Target, a bacterial cobyrinic acid a,c-diamide synthase: MIITIASFKGGVGKSTTALHLAVYLQSKADTLLVDGDLNRSALDWASRGALPVKVVDEKQGVKFARQFEHIVIDTPARPDPEDLKTIAEGCDLLVLPTSPDALAIRATLQMVDALHSLQSNYKILLTVIPPKPNRSGSEARLAIQKAGLPIFQGGIRRLAVFQKAALEGISVGQVNDPYSKAAWQCYQQVGREILP

Starting nanobody: EVQLVESGGGVVQPGRSLRLSCAASGFTVRYNEMHWVRQAPGKGLEWIGNIKYNGITNYNPSLKSLVTISRDDSTNTLYLQMNSLRAEDTAIYYCARIRRFFRFGLELLGNWGKGTLVTVSS

Predicted starting complex, target first:
Amino acid sequence: MIITIASFKGGVGKSTTALHLAVYLQSKADTLLVDGDLNRSALDWASRGALPVKVVDEKQGVKFARQFEHIVIDTPARPDPEDLKTIAEGCDLLVLPTSPDALAIRATLQMVDALHSLQSNYKILLTVIPPKPNRSGSEARLAIQKAGLPIFQGGIRRLAVFQKAALEGISVGQVNDPYSKAAWQCYQQVGREILP
Amino acid sequence: EVQLVESGGGVVQPGRSLRLSCAASGFTVRYNEMHWVRQAPGKGLEWIGNIKYNGITNYNPSLKSLVTISRDDSTNTLYLQMNSLRAEDTAIYYCARIRRFFRFGLELLGNWGKGTLVTVSS
């Protein structure tokens, strides 16, 4: 299965999502994470520690693709229209992470508008969901559902342990932190919606 | 190991219908882009159609009114329904998993079955 992570806005957890979905898929079959992001965020994460997945750049991705059942691709942010077409055609599922704030939601809706003519198989993932009593997460979910747009039932909570995972260069489930299990369970739920 | 096994071929009279099956192992049909392709005797490969992860189907325009692609997630099986069969539909029918990736120079990764022969004759 080939999964691509794309967004029109930074700070929505694109590379974190690509990495953790690749770790989830590795539990099912051999999985390759391709870092197509210009900032090399996934490669940099991998260089600091030990991930249970192979992480490569886009050139090496071509060389290794045949050896892996699953491929997760982290893309550059804000793709132009021609790049968006290539991204949409080059995967089985396009995952669109968005935080619940107005700017991130607007950016996601612009991407969805551009995707409609492409018959893209996409699904929106709410990320950076603030804790109760903040309602922005549930309000964003309701708005996306009322617009008839495909959205994951699961969502990614805003948790500081994700920053610890990035610093240590490991998956969030490997961090020695009280919230490590809860953070990983967020991605496990999303992973089960993709491939149980 | 990825395997695809087509079945349901045989001799059929013109104007009849036939359903082909493609049993998959080593991967889940539901989560992959699946294709049907045929090869008539002495001819090249002809694309019939596909079914995507989201269930959207696309067909060769020349065959669109005559064929339907479906899948059964419980049996991990792909189907091809063919209607109003003609002698020109005599071919070996293949199912395939086709994988596309990378924004520049898309690479197609194919896993193919051995095919099933359909002969349309009176």
């Amino acid at each position: 299965m080939i999964i691509t992570i794309a967004s029109f806005k930074g700070g929505v957890g694109k590379s974190t999502t690509a990495l953790h979905l690749a770790v989830y898929l590795q539990s099912k079959a051999d999985t390759l994470l391709v870092d197509g992001d210009l900032n090399r965020s996934a490669l940099d994460w991998a260089s600091r520690g030990a991930l249970p997945v192979k992480v490569v750049d886009e050139k090496q991705g071509v060389k290794f693709a045949r050896q892996f059942e699953h491929i997760v691709i982290d893309t550059p942010a804000r793709p132009d229209p021609e790049d968006l077409k290539t991204i949409a055609e080059g995967c089985d599922l396009l995952v669109l992470p968005t935080s619940p704030d107005a700017l991130a939601i607007r950016a996601t809706l612009q991407m969805v508008d551009a995707l409609h003519s492409l018959q893209s198989n996409y699904k929106i993932l709410l990320t950076v969901i603030p804790p109760k009593p903040n309602r922005s997460g549930s309000e964003a979910r309701l708005a996306i559902q009322k617009a008839g747009l495909p959205i994951f039932q699961g969502g990614i909570r805003r948790l500081a342990v994700f920053q610890k995972a990035a610093l240590e260069g490991i998956s969030v489930g490997q961090v020695n932190d009280p919230y490590s299990k809860a953070a990983w369970q967020c991605y496990q739920q999303v992973g089960r919606e993709i491939l149980p | 190991e990825v395997q695809l096994v087509e079945s349901g071929g045989g001799v059929v009279q013109p104007g009849r219908s036939l359903r082909l099956s493609c049993a998959a192992s080593g991967f889940t049909v539901r989560y992959n882009e699946m294709h049907w392709v045929r090869q008539a005797p002495g001819k090249g490969l002809e694309w019939i159609g596909n079914i995507k992860y989201n269930g959207i189907t696309n067909y060769n325009p020349s065959l669109k009114s005559l064929v339907t692609i479906s899948r059964d997630d419980s049996t991990n099986t792909l189907y091809l329904q063919m209607n109003s069969l003609r002698a020109e539909d005599t071919a070996i029918y293949y199912c395939a998993r086709i994988r596309r990736f990378f924004r520049f120079g898309l690479e197609l990764l194919g896993n193919w079955g051995k095919g099933t022969l359909v002969t349309v004759s009176s």

The site on the target combines nonpolar strand residues (I2, V34, I71, I73) with helical stretches at E58 to R66 and D83 to G90. It also takes in F68, E69, D92 and both ends of the chain. Residues are numbered sequentially along each chain, without an antibody numbering scheme.

All structures here are computed, and each change in binding is a prediction rather than a measurement. The starting nanobody, which the model cannot place reliably on the target, is the first running best.

## Step 1: positions 97 and 101

R97->S + F101->Y, both in CDR3, leaves computed binding about level. The variant does take up a defined position, with Y101 against target V34, V62, I71 and I73, while S97 finds no lasting partner. These contacts do not explain the lack of gain, and neither edit is kept.

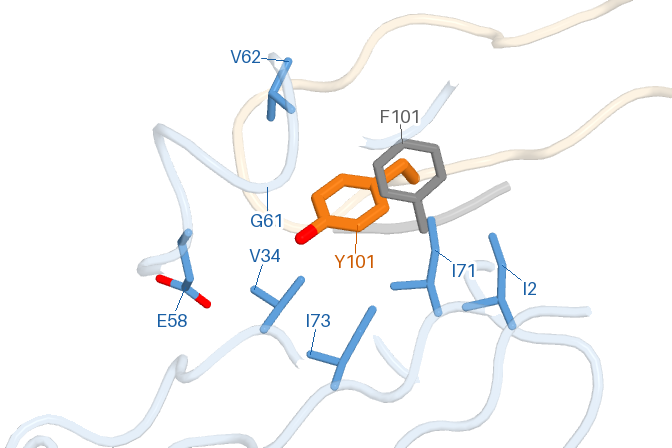
F101->Y, with the old side chain in gray, the new one in orange and target residues including V34, V62, I71 and I73 in blue. The close-ups each come from a single predicted structure, whose polar contacts are dashed; the text follows the consensus of the predictions, so the two can differ.

## Step 2: position 102

With F102->I, the nanobody is about as likely to bind as before, by the model. This CDR3 residue loses its ring but stays nonpolar. Neither version settles on the target, so there are no contacts to compare, and F102 stays.

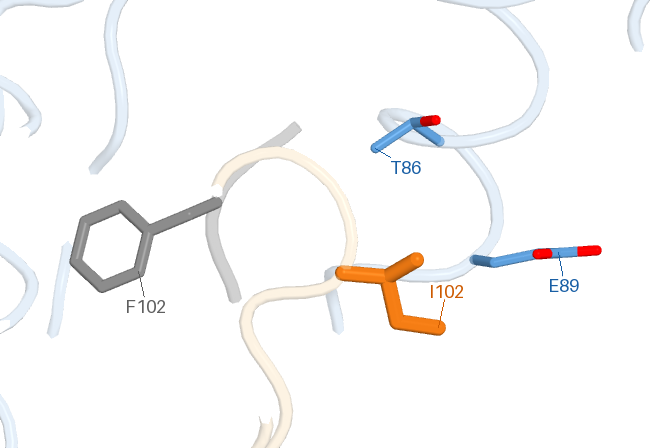
F102->I near target T86 and E89, with the old binder laid onto the new pose.

## Step 3: position 99

R99->E sends computed binding down. The edit reverses a charge in CDR3, which could be unwelcome at a site with several acidic residues, but without a dependable placement this is conjecture. R99 is retained.

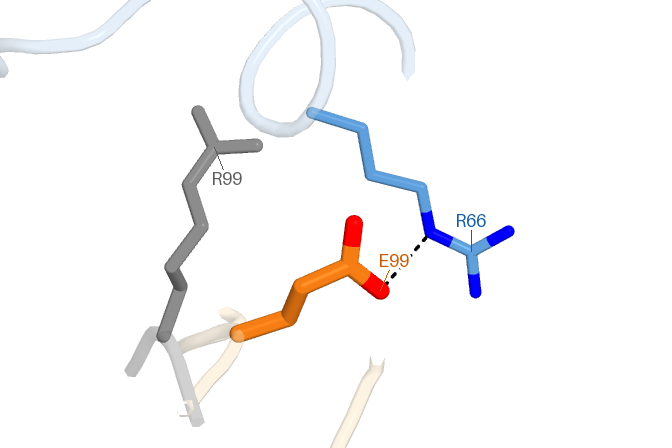
R99->E near target R66, with the old binder superimposed on the new pose.

## Step 4: position 101

F101->H makes the design less likely to bind, by the model. Histidine is smaller and more polar than phenylalanine, so the position may prefer a more hydrophobic side chain. No reliable contacts are available to check this, and the edit is dropped.

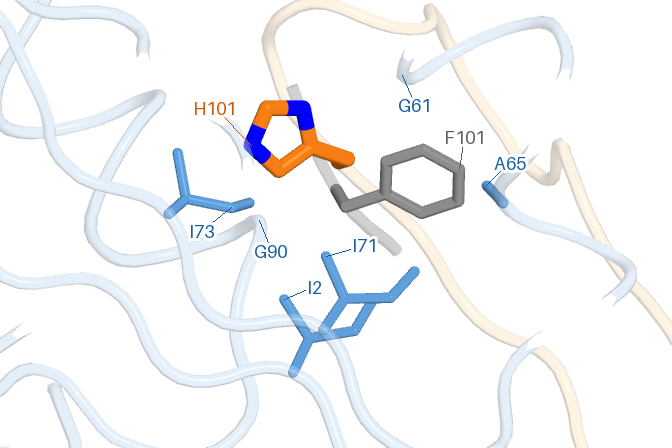
F101->H among target residues including I2, A65, I71 and I73.

## Step 5: positions 97, 100 and 103

After R97->K + R100->H + R103->N, computed binding goes down. CDR3 loses positive charge and the complex remains ill defined, so the decline cannot be assigned to any one edit. The start is still the running best.

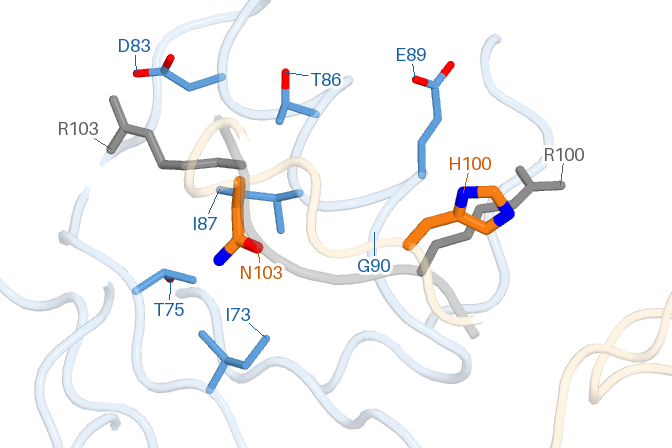
R103->N and R100->H near target I73, D83, T86, I87 and E89.

## Step 6: position 103

With R103->L, computed binding goes up sharply. The nanobody now has a clear placement, in which L103 of CDR3 lies against target V34, E58, G61, V62 and I73. Apart from E58, this patch is nonpolar. A long, charged arginine would be costly to bury there, so its removal plausibly lets the loop settle. This variant becomes the running best.

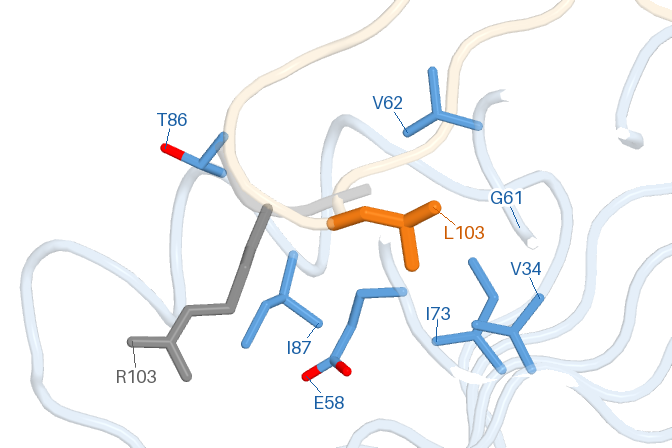
R103->L with target V34, E58, G61, V62 and I73.

## Step 7: position 103 again

L103->G makes little difference to computed binding. Glycine gives up the leucine's packing and only grazes target E58 and V62. Elsewhere, binder Y53 moves its hydrogen bond from target N121 to the I194 backbone, while binder N54 and L106 meet target N121 and E89, respectively.

These gains may offset the loss. The result also suggests that step 6 owes more to removing arginine than to adding leucine. The running best keeps L103.

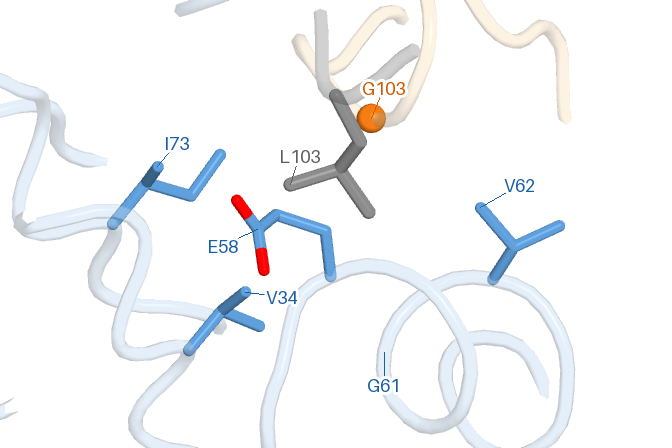
L103->G beside target V34, E58, G61, V62 and I73.

## Step 8: positions 26, 99 and 100

G26->N + R99->V + R100->F leaves the nanobody far less likely to bind, by the model, and its placement becomes uncertain again. Beforehand, G26 in CDR1 and R100 in CDR3 only brush the target, whereas R99 rests on target I2 and hydrogen bonds to the backbone of A65 and F68. Valine's side chain cannot make such bonds, which makes it the leading suspect, although this variant does not isolate it. None of the edits is kept.

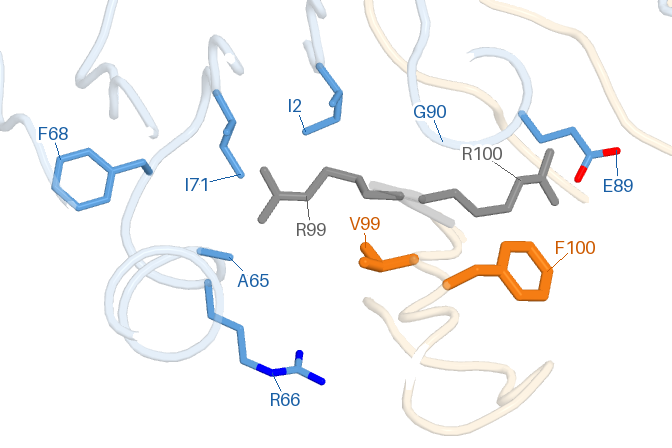
R99->V and R100->F near target I2, A65, F68, E89 and G90, with the variant laid onto the earlier design's pose.

## Step 9: position 99 alone

Computed binding goes down steeply with R99->G. The arginine's contacts with target I2, A65 and F68 disappear, and the model can no longer position the nanobody. Losing R99 is thus enough for a drop like that in step 8. Its side chain probably anchors CDR3 by donating hydrogen bonds to backbone carbonyls, though glycine's flexibility may add to the damage. R99 stays.

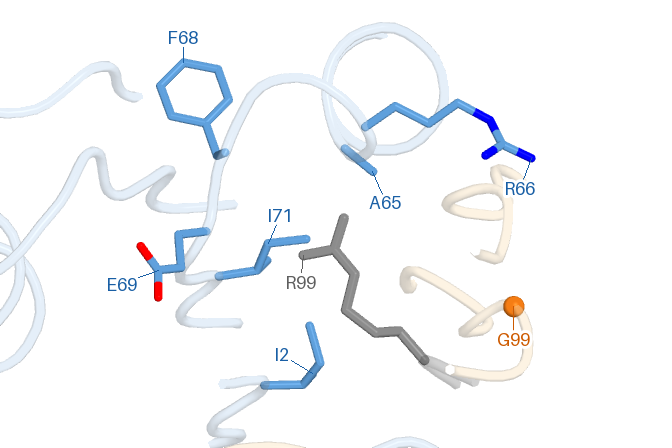
R99->G near target I2, A65, F68 and E69, with the variant superimposed on the earlier design's pose.

## Step 10: positions 101, 102 and 107

F101->L + F102->Y + E107->I makes the design more likely to bind, by the model. Where F101 lies on target A65, L101 reaches target I2 and I71. Y102 keeps the packing on target T86 and I87 and adds a hydrogen bond to G90, made between backbones and not through its new hydroxyl. I107 touches target V62 as the glutamate does, but offers it a nonpolar partner.

Binder R100 also gains contact with target G90, while binder L103 loses target E58. Better hydrophobic matching may contribute, but the edits cannot be credited separately. All three enter the running best.

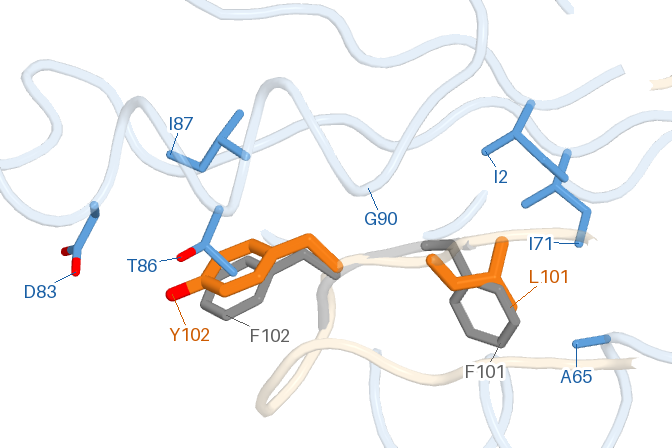
F102->Y and F101->L with target I2, A65, I71, T86, I87 and G90.

## Step 11: position 100

R100->Y brings computed binding down. In the running best, R100 hydrogen bonds to the backbone of target E89 and lies against G90; tyrosine only skims this region. Other contacts shift too: binder R97 gains a salt bridge to target E69, binder T28 loses its hydrogen bonds to that residue, and binder Y53 trades packing on target D92 for a bond to the I194 backbone. The flexible arginine seems to fit this helix end better than a rigid ring, and it is retained.

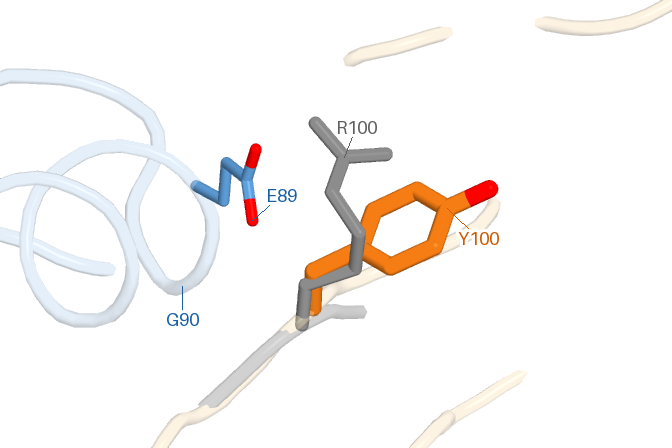
R100->Y beside target E89 and G90.

## Step 12: positions 54 and 101

Computed binding goes up with N54->A + L101->I. Local contacts do little to explain it: residue 54 in CDR2 hardly reaches target N121 in either form, and I101 keeps target I2 while losing I71.

Farther away, binder Y31 and Y53 gain hydrogen bonds to the backbone of target P196 and I194, respectively, as the bonds from binder T28 to target E69 and from Y53 to target N121 are lost. The benefit may come from better seating against the target's C-terminus. Both edits are carried forward.

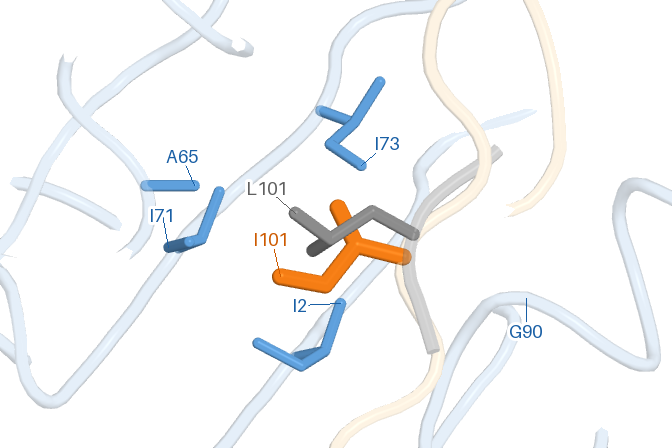
L101->I among target I2, A65, I71, I73 and G90.

## Step 13: positions 31, 102 and 104

With Y31->F + Y102->Q + F104->W, computed binding holds roughly steady. F31 in CDR1 still covers target M1 and L195, and rests on P196 in place of hydrogen bonding to it. Q102 loses target I87 but preserves the backbone bond to G90. The larger W104 keeps target E58 and exchanges K59 for G36, I73 and P76. Each edit may be tolerated, or gains and losses may cancel. The running best is unchanged.

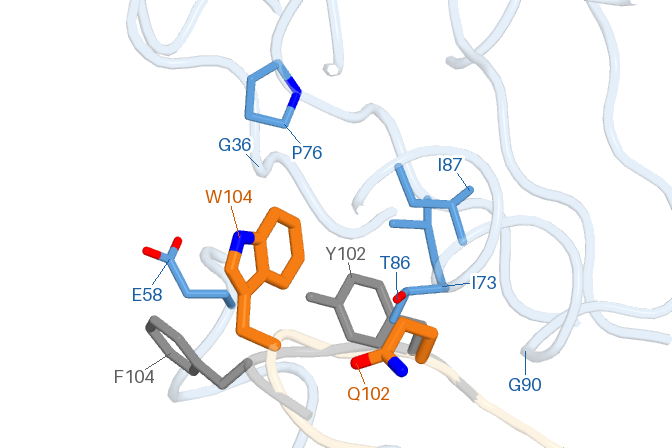
Y102->Q and F104->W with target G36, E58, I73, P76, T86 and G90.

## Step 14: positions 54 and 99

By the model, A54->S + R99->Q makes the design much less likely to bind. S54, like alanine, has only glancing contact with target N121. Q99 loses the arginine's hydrogen bonds to the backbone of target F68 and E69. Binder Y31 also loses its bond to target P196, and binder F104 its packing on target E58. Given the earlier results at 99, glutamine is the likelier cause: it can donate hydrogen bonds, but lacks arginine's reach and charge. Both edits are discarded.

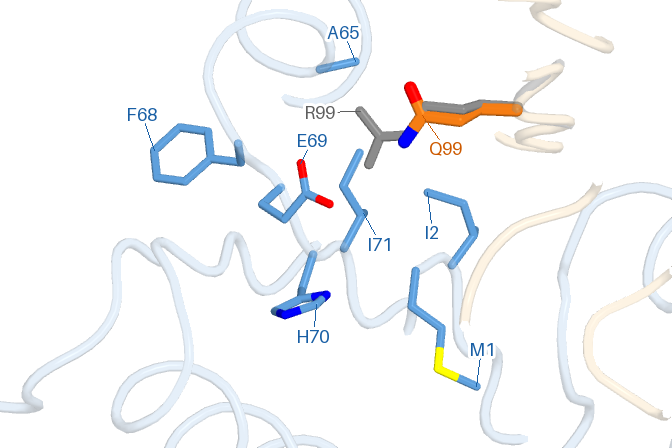
R99->Q near target I2, A65, F68 and E69.

## Step 15: position 53

Y53->Q drives computed binding far down. This CDR2 tyrosine lies across target M1, D92 and L93 while hydrogen bonding to the I194 backbone. Glutamine offers only a hydrogen bond to D92, and binder Y31 loses its bond to target P196. A close approach of like charges, binder E33 and target D92, is relieved, but that apparently cannot make up for the missing ring and bonds. Y53 stays.

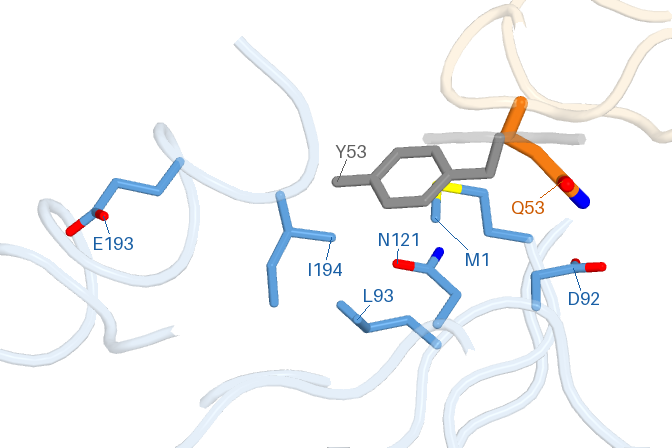
Y53->Q with target M1, D92, L93 and I194.

## Step 16: positions 101, 102 and 109

After I101->W + Y102->Q + L109->Q, computed binding goes down a long way. W101 leaves target I2 for V34, G61, V62, A65 and I73, while binder L103 loses V34, G61 and V62, suggesting that the bulky indole crowds out its neighbor. Q109 gives up the leucine's packing on target A65 and R66, although binder L108 picks up contacts there. Q102 keeps its backbone bond to target G90 and also appears in the neutral step 13, so suspicion falls mainly on the other two edits. The variant is set aside.

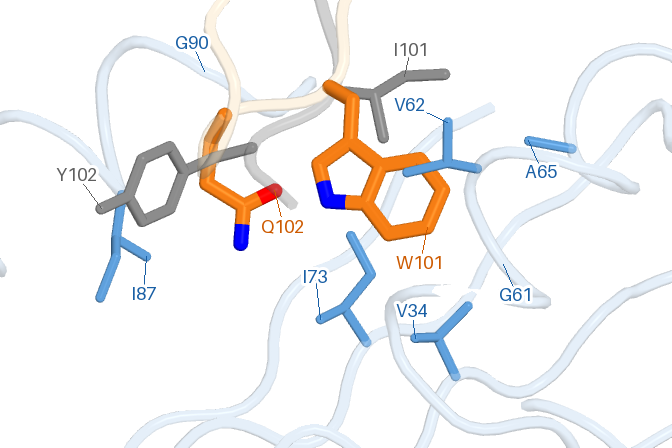
I101->W and Y102->Q with target V34, G61, V62, A65, I73, I87 and G90.

## The resulting design

The best design overall comes from step 12: EVQLVESGGGVVQPGRSLRLSCAASGFTVRYNEMHWVRQAPGKGLEWIGNIKYAGITNYNPSLKSLVTISRDDSTNTLYLQMNSLRAEDTAIYYCARIRRIYLFGLILLGNWGKGTLVTVSS

It differs from the start by N54->A + F101->I + F102->Y + R103->L + E107->I. By the model it is far more likely to bind, and its interface is predicted with confidence.

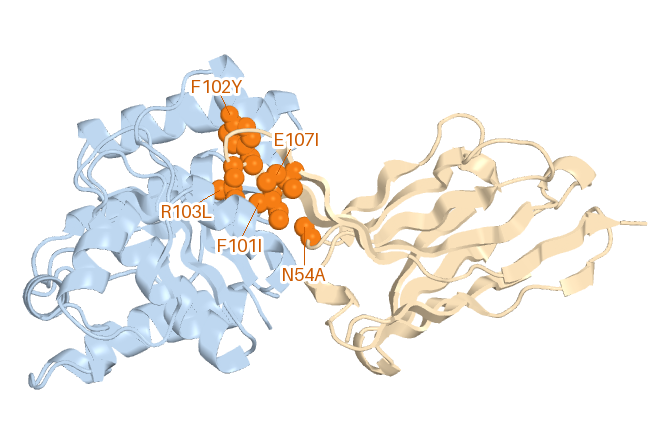
The final complex, with the target in pale blue, the binder in pale orange and side chains that differ from the start as orange spheres.

## What this target wants

The predictions favor two anchors on the binder: an arginine at 99, hydrogen bonding to the target backbone at F68 and E69, and a tyrosine at 53, covering target M1, D92 and L93 and reaching I194. Arginine is also preferred to tyrosine at 100, beside target E89 and G90. Binder Y31 at the target's chain ends and the salt bridge from binder R97 to target E69 add contacts, though neither is tested alone.

The rest of the favored CDR3 surface is largely nonpolar: I101 on target I2, Y102 on target T86 and I87, L103 and I107 around target V62, F104 along target E58 and K59, and L109 on target A65 and R66. At 103, avoiding arginine seems to matter more than filling space, since glycine does about as well as leucine.

The predictions argue most strongly against replacing R99, exchanging Y53 for glutamine or placing arginine at 103. They also disfavor histidine at 101 and, less certainly because the edits come together, tryptophan at 101 and glutamine at 109.